The target is a bacterial HAD-IA family hydrolase.

Target sequence: RPPDAGDSCGPDTLAGMHALKADYWLAALSNGNTALMLDVARHAGLPWDMLLCADLFGHYKPDPQVYLGACRLLDLPPQEVMLCAAHNYDLKAARALGLKTAFIARPLEYGPGQSQDLAAEQDWDLIASDLLDLHRQLAASA

Starting antibody Fv, numbered sequentially along each chain: VH: EVQLVQSGAEVKKPGESLKISCKGSGYSFTDYSIGWVRQMPGKGLEWMGIIYISNSDTRYSPSFQGQVTISADKSISTAYLQWSSLKASDTAMYYCARRRLLRPGLEFWGQGTLVTVSS VL: DIQMTQSPSSLSASVGDRVTITCRASQSIDKYLNWYQQKPGKAPKLLIYAADKLGSGVPSRFSGSGSGTDFTLTISSLQPEDFATYYCQQSDSFPLTFGQGTKVEVK

The predicted pose of the binder on its target:
């Protein structure tokens, strides 16, 4: 079953993460620092199974080593790993390597005056409004 | 069984409005997208656009942006294609279609709605 | 926009013939290429998805191949029900685009 990887935290994130954990491993895949991301996860109560940060790989997204490294550490082939992201560039890099892709639309994540990839630019494997919606779609596909 | 059932054929005059429908059944309607495809008489297939039902996100082909409106009503599992002012060049067969999740390709198609616009 | 060019525009063939239709994309689309069959008065039917995978219920005489920019649909032994128009379509990026079609007619 594909693990879910992403670095966003919206209002529905905790509920969505708990729903997804029933069937999947959840790994954060972030260009951030591992220690900082651990602190954030513990403070916000984010139930990641694993934190996979740039300092672990020695590379930043969208370098292939990040996505392939995540697959290697999870001991799964790329086609069994799904990247969930709010950025088209991130999903494009993952898809080129054979990962499954889910676009999560989070227009308010960046605050006022900051707008990054508010909409999907490609017909990604799944397009969902949040992680609860992603879970519903994954359940429908089973 | 997954079905997409479209509204019946329409005969209209230029300048009139029109809203045609595509009702999905046999699946969880809100978990899927619905695409629209035009086929002018004797011509090939043209992708018009897509709506992601869960969040109402809509994408149009540049050729159709501003020419039609794609929408949906989740409560009755129905997607719509709408013109505010029809032109004779809108005469065509219109299909709705959807793909499977996690798989490309439009696997499920409506039967088509023939729209004829003539003075 | 990614343009999809099919070749030939039409062809005449007999039952039992091997038929090959090509589709060329204006830029790489990896394996995000689908093939459809359409008979007069009917909705299109998905034949091949992801360049080389058979759609549900599609006979094994149909096959697809290719990646990048050049793709091929093959019918190994044409049957009477295979006289139809065939379309390729890229699903790599928006807007999704169809080829202009290839009509397969009885010889």
């Amino acid at each position: 079953r594909p693990p879910d990887a992403g670095d966003s935290c919206g209002p529905d994130t905790l509920a969505g993460m708990h729903a997804l954990k029933a069937d999947y491993w959840l790994a954060a895949l972030s260009n951030g620092n591992t220690a900082l991301m651990l602190d954030v996860a513990r403070h916000a109560g984010l139930p990641w199974d694993m934190l996979l940060c740039a300092d672990l790989f020695g590379h930043y997204k969208p370098d292939p080593q990040v996505y392939l490294g995540a697959c290697r550490l999870l001991d799964l082939p790329p086609q069994e790993v799904m990247l969930c992201a709010a950025h088209n560039y991130d999903l494009k890099a993952a898809r080129a390597l054979g990962l499954k892709t889910a676009f999560i639309a989070r227009p308010l994540e960046y605050g006022p005056g900051q707008s990054q990839d508010l909409a999907a630019e490609q017909d990604w494997d799944l397009i969902a409004s949040d992680l609860l919606d992603l879970h519903r779609q994954l359940a429908a596909s089973a | 069984e997954v079905q997409l059932v479209q509204s019946g054929a329409e005969v209209k005059k230029p300048g009139e409005s029109l809203k045609i429908s595509c009702k999905g059944s046999g699946y969880s309607f809100t978990d899927y997208s619905i695409g629209w495809v035009r086929q002018m008489p004797g011509k090939g297939l043209e992708w018009m656009g897509i709506i992601y039902i869960s969040n109402s996100d809509t994408r149009y082909s540049p050729s159709f942006q501003g020419q039609v409106t794609i929408s949906a009503d989740k409560s009755i599992s129905t997607a719509y294609l709408q013109w505010s002012s029809l032109k004779a060049s809108d005469t065509a067969m219109y299909y709705c279609a959807r793909r499977r999740l996690l798989r490309p390709g439009l696997e499920f198609w409506g039967q088509g709605t023939l729209v004829t616009v003539s003075s | 926009d990614i343009q999809m060019t099919q070749s030939p525009s039409s062809l005449s063939a007999s039952v039992g013939d091997r038929v090959t239709i090509t589709c060329r994309a204006s830029q790489s689309i990896d394996k995000y290429l689908n093939w459809y069959q359409q008979k007069p008065g009917k909705a299109p039917k998905l034949l091949i998805y992801a360049a080389d995978k058979l759609g549900s219920g599609v006979p094994s005489r149909f096959s697809g191949s290719g990646s990048g920019t050049d793709f091929t649909l093959t019918i190994s032994s044409l049957q009477p029900e295979d006289f139809a128009t065939y379309y390729c379509q890229q699903s790599d990026s928006f807007p999704l685009t169809f080829g202009q079609g290839t009509k397969v007619e009885v010889k």

All structures and binding effects described here are computed predictions, not measurements.

## Design 1: light-chain 96

Light-chain L96->K replaces a leucine that only grazes target D123. Predicted binding shows a large loss against the reference, the best design so far, which is here the starting Fv. No reliable binding geometry emerges, so the contacts cannot explain why a lysine fares poorly beside an aspartate.

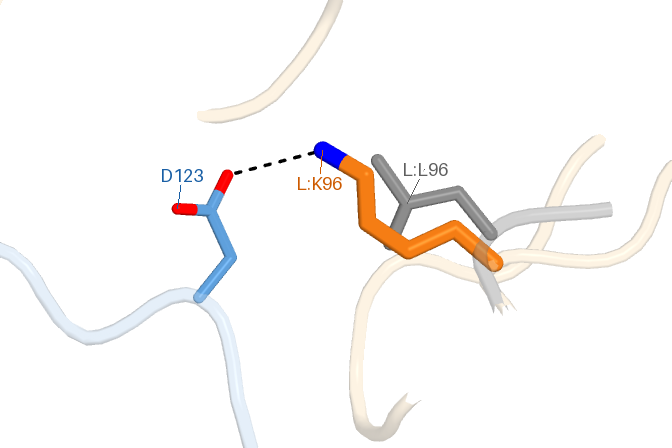
Light-chain L96->K beside target D123, with the old side chain gray, the new one orange and the target blue. Each close-up shows one of several predicted models, with close polar atoms joined by dashes; the text follows the consensus of the predictions, so the two can differ.

## Design 2: heavy-chain 31, light-chain 94

The edits are heavy-chain D31->F / light-chain F94->D. The original aspartate rests against target Q137 and A140, near the like-charged D133. The original phenylalanine lies along target E121, Q122 and D123, sharing a backbone hydrogen bond with E121.

Relative to the reference, the pair greatly weakens the modelled association, and its placement is uncertain. A new carboxylate near two target acids may be repelled, although neither edit is tested alone.

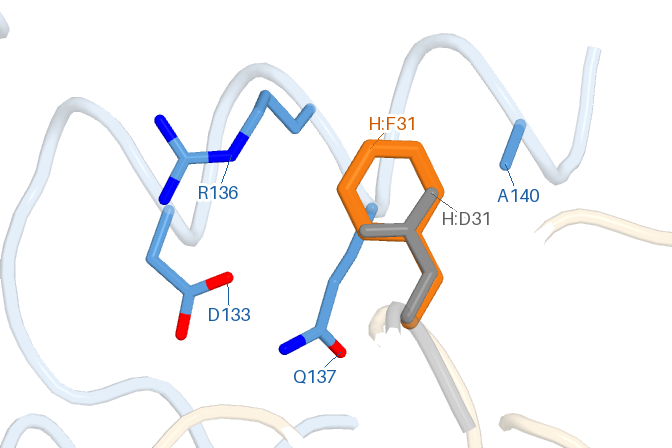
Heavy-chain D31->F, overlaid on the reference pose, with target D133, R136, Q137 and A140.

## Design 3: light-chain 92

Light-chain D92->E lengthens a residue that forms a salt bridge with target R95 and hydrogen-bonds through its backbone to target R95 and Q122. In short, binding is likely unchanged, and the reference stays. Glutamate loses the Q122 bond but keeps both links to R95, suggesting that either acid can supply the charge.

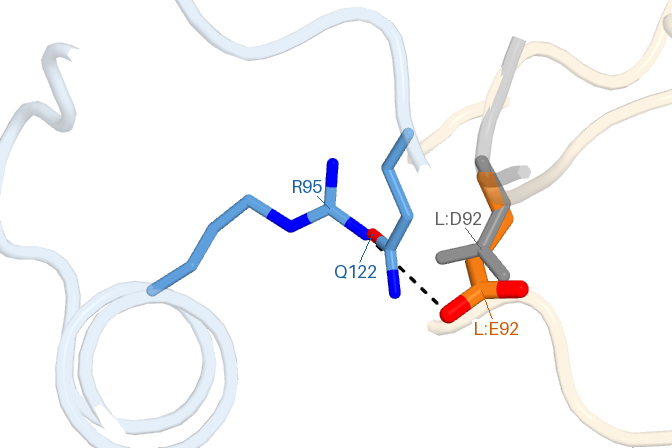
Light-chain D92->E with target R95 and Q122.

## Design 4: heavy-chain 54 and 59

Heavy-chain S54->R / R59->Y replaces a serine hydrogen-bonded to target D133 and an arginine that touches target A119 and bonds to the A120 backbone. The combination sharply lowers predicted affinity and yields no dependable pose. Arginine may crowd the serine's site, or tyrosine may miss the backbone bond.

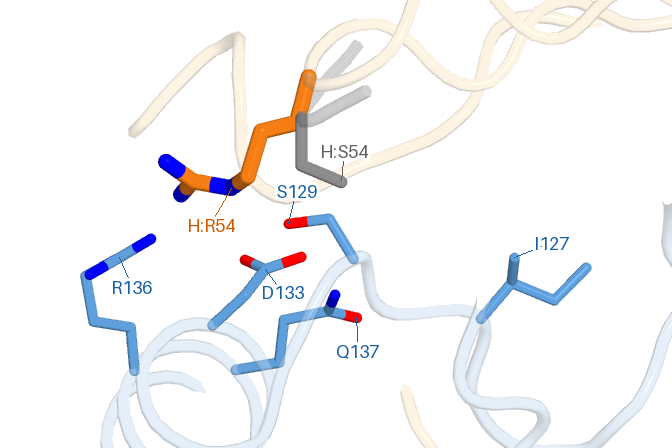
Heavy-chain S54->R with target I127, S129, D133, R136 and Q137.

## Design 5: heavy-chain 31, light-chain 96

Heavy-chain D31->F / light-chain L96->K changes the aspartate near target D133 together with the leucine near target D123. The pair greatly improves computed binding and becomes the reference.

The phenylalanine lies against target R136, Q137 and A140, while the lysine touches target D123 and forms a salt bridge with it. Heavy-chain Y52 also gains packing against D123. Heavy-chain S54 loses its bond to target D133, and light-chain S93 its packing against target Q122.

Less repulsion, more helix coverage and a new ion pair plausibly contribute. Yet both edits appear in earlier losing designs, the lysine by itself, so the gain belongs to the combination. The contacts do not explain this dependence.

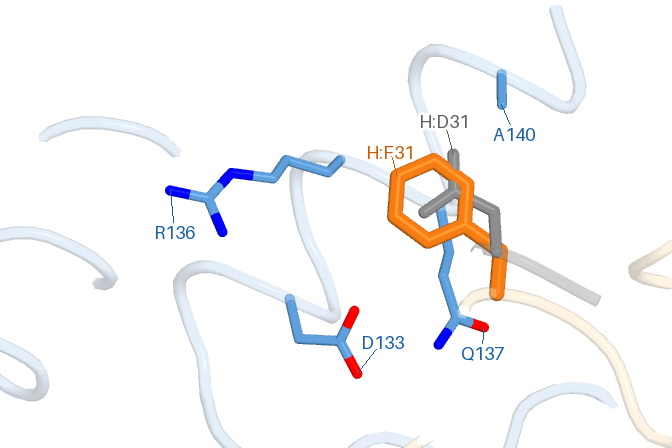
Heavy-chain D31->F with target D133, R136, Q137 and A140.

## Design 6: light-chain 32

Light-chain Y32->D removes a ring that leans on target R95. The predicted result is a large loss against the reference, with no well-defined complex. Packing against this arginine seems to matter more here than offering it another opposite charge.

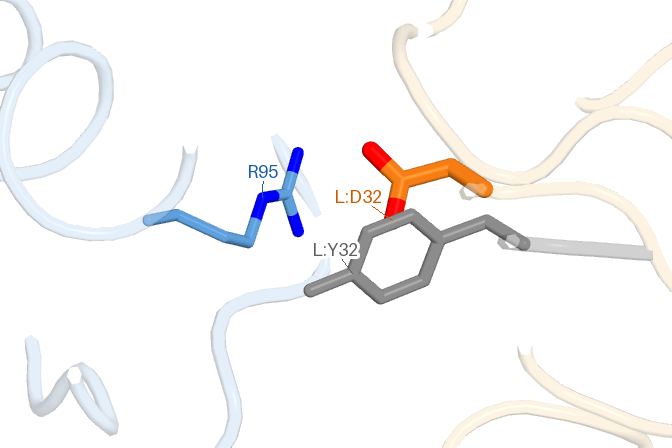
Light-chain Y32->D with target R95.

## Design 7: heavy-chain 101, light-chain 96

Heavy-chain L101->H / light-chain K96->H replaces a leucine nestled against target L126, Q137 and S141, and the lysine paired with target D123. Compared with the reference, the modelled association is much weaker. The new contacts are uncertain, but histidine, polar and mostly neutral, probably substitutes poorly for either a hydrophobic group or a full charge.

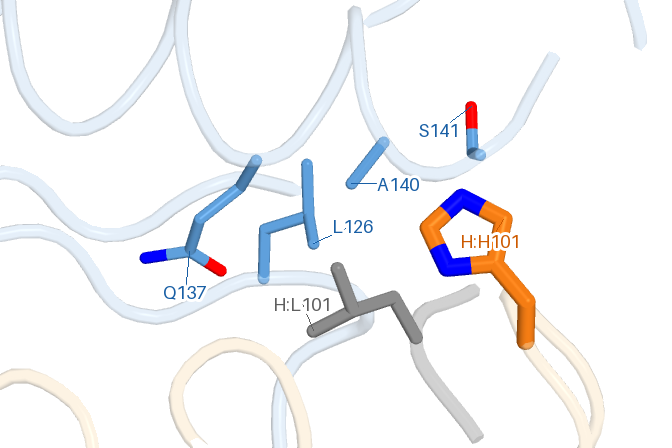
Heavy-chain L101->H with target L126, Q137, A140 and S141.

## Design 8: heavy-chain 102, light-chain 94

The edits are heavy-chain L102->R / light-chain F94->A. The leucine contacts target D125, L126 and S141 and shares a backbone hydrogen bond with D125, while the phenylalanine covers target E121 to D123. In brief, binding is likely far worse. No trustworthy pose results, perhaps because one edit puts charge into a hydrophobic contact and the other removes a broad packing surface.

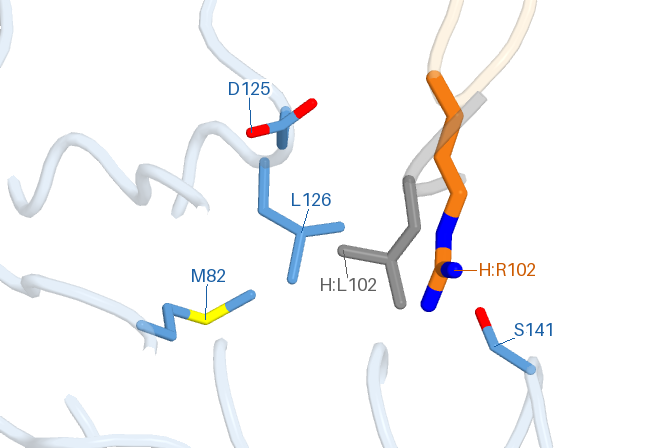
Heavy-chain L102->R with target M82, D125, L126 and S141.

## Design 9: heavy-chain 52, light-chain 93

Heavy-chain Y52->R / light-chain S93->E alters a tyrosine that hydrogen-bonds to target D123 and presses against it and I127, plus a serine that skims target Q122. Expected affinity falls steeply, and the binding mode is unresolved. Arginine may not reproduce the ring's fit, and glutamate adds negative charge near an acidic target loop.

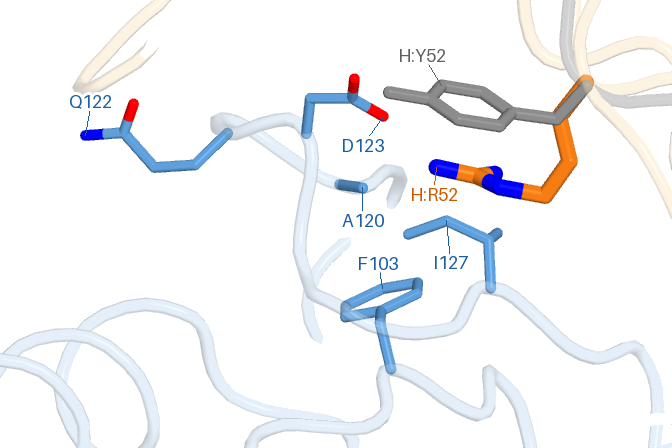
Heavy-chain Y52->R, overlaid on the reference pose, with target F103, A120, Q122, D123 and I127.

## Design 10: heavy-chain 32, light-chain 91

Heavy-chain Y32->M / light-chain S91->H changes residues in marginal contact with target A140 and R95, respectively. The pair severely weakens predicted binding and gives no reliable geometry. Such slight contacts do not explain the loss, though either residue might support the shape of an antibody loop.

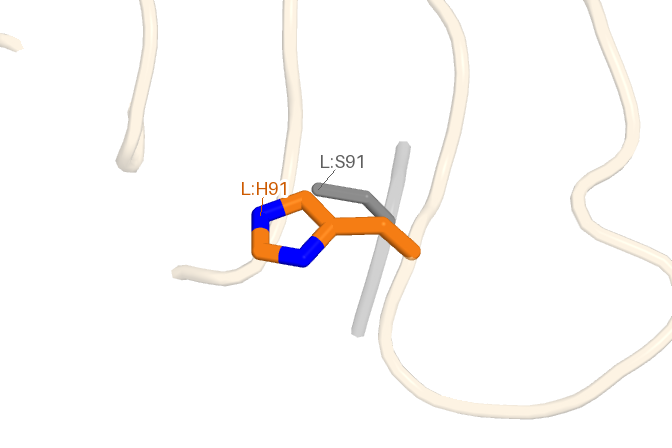
Light-chain S91->H, with no target residue near enough to draw.

## Design 11: heavy-chain 99 and 102

Heavy-chain R99->D / L102->H replaces the leucine against target D125 and L126, and an arginine that pairs with target D123 and hydrogen-bonds to the W124 and D125 backbone. Computed binding shows a heavy loss against the reference, without a settled pose. Charge reversal beside two aspartates is a plausible cause, though the histidine may contribute.

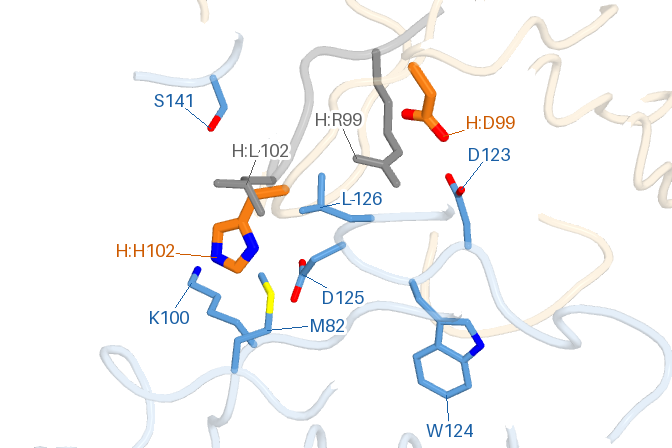
Heavy-chain R99->D / L102->H, overlaid on the reference pose, with target residues including D123, W124, D125 and L126.

## Design 12: heavy-chain 53

Heavy-chain I53->L changes a residue with no persistent target contact. Relative to the reference, it strengthens the predicted association, and the edit is carried forward. Leucine makes no lasting contact either, and light-chain K96 loses its packing against target D123 while keeping the salt bridge. The contacts leave the gain unexplained; shifting the side-chain branch point might ease the loop's conformation.

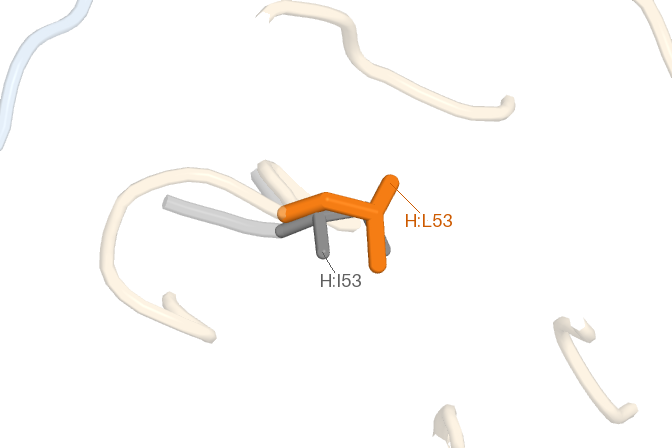
Heavy-chain I53->L, with no target residue near enough to draw.

## Design 13: heavy-chain 54, light-chain 94

Heavy-chain S54->T / light-chain F94->N replaces the serine, now hydrogen-bonded to the target I127 backbone, and the ring over target E121 to D123. The prediction, in short, is much worse binding.

Threonine keeps that bond and adds contact with target A128 and S129. Asparagine trades the ring's packing for a bond to the target E121 backbone. Heavy-chain R59 and light-chain K96 gain packing, but heavy-chain R99 loses its salt bridge to target D123. The lost ring and ion pair probably outweigh the additions.

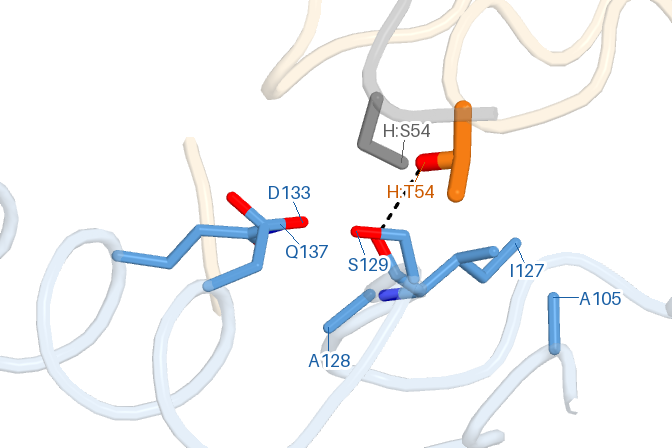
Heavy-chain S54->T with target residues including I127, A128, S129 and D133.

## Design 14: heavy-chain 31, light-chain 32

Heavy-chain F31->G / light-chain Y32->L removes two rings, the first against target R136, Q137 and A140, the second against target R95. Together the edits greatly reduce predicted affinity. Leucine still meets R95, but glycine only brushes Q137, and heavy-chain L102 loses its backbone bond to target D125. Lost helix coverage and a looser loop may be responsible, though the edits cannot be separated.

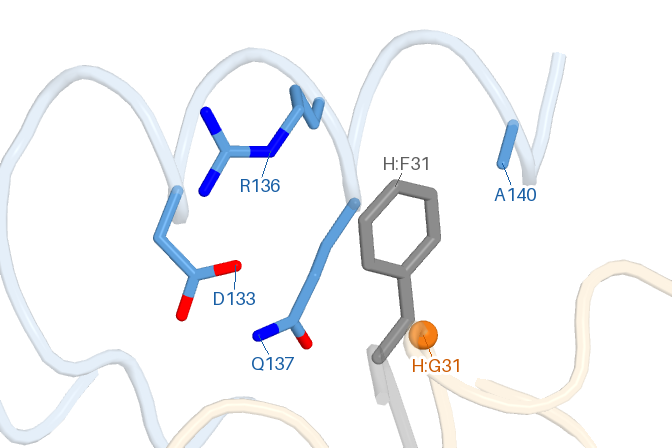
Heavy-chain F31->G with target D133, R136, Q137 and A140.

## What the predictions favor

Design 12 is best overall, carrying heavy-chain D31->F / I53->L and light-chain L96->K. It is predicted to bind far better than the start, with moderate confidence in the interface.

Final sequence: VH: EVQLVQSGAEVKKPGESLKISCKGSGYSFTFYSIGWVRQMPGKGLEWMGIIYLSNSDTRYSPSFQGQVTISADKSISTAYLQWSSLKASDTAMYYCARRRLLRPGLEFWGQGTLVTVSS VL: DIQMTQSPSSLSASVGDRVTITCRASQSIDKYLNWYQQKPGKAPKLLIYAADKLGSGVPSRFSGSGSGTDFTLTISSLQPEDFATYYCQQSDSFPKTFGQGTKVEVK

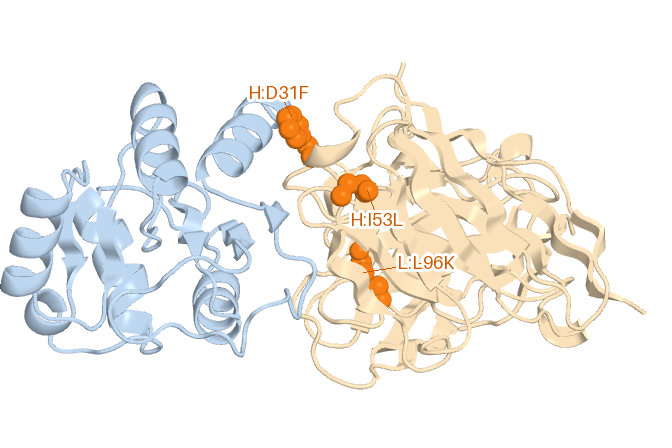
The final complex, with the target pale blue, the binder pale orange and side chains changed from the start as orange spheres.

The predictions favor surrounding target D123 with positive charge from heavy-chain R99 and light-chain K96, and a hydrogen-bonding ring at heavy-chain Y52. The lysine's benefit appears only alongside heavy-chain F31, which covers the target helix. Leucine suits heavy-chain 101 and 102, against target L126, and also heavy-chain 53. Light-chain F94 and Y32 provide aromatic packing, while either acid at light-chain 92 pairs with target R95. Heavy-chain S54 and R59 supply hydrogen bonds to the target backbone.

The predictions disfavor new acids facing target E121 to D125, polar replacements for the contacting leucines, and removal of interface rings. Since most of these warnings come from paired edits, they apply most firmly to the combinations tried.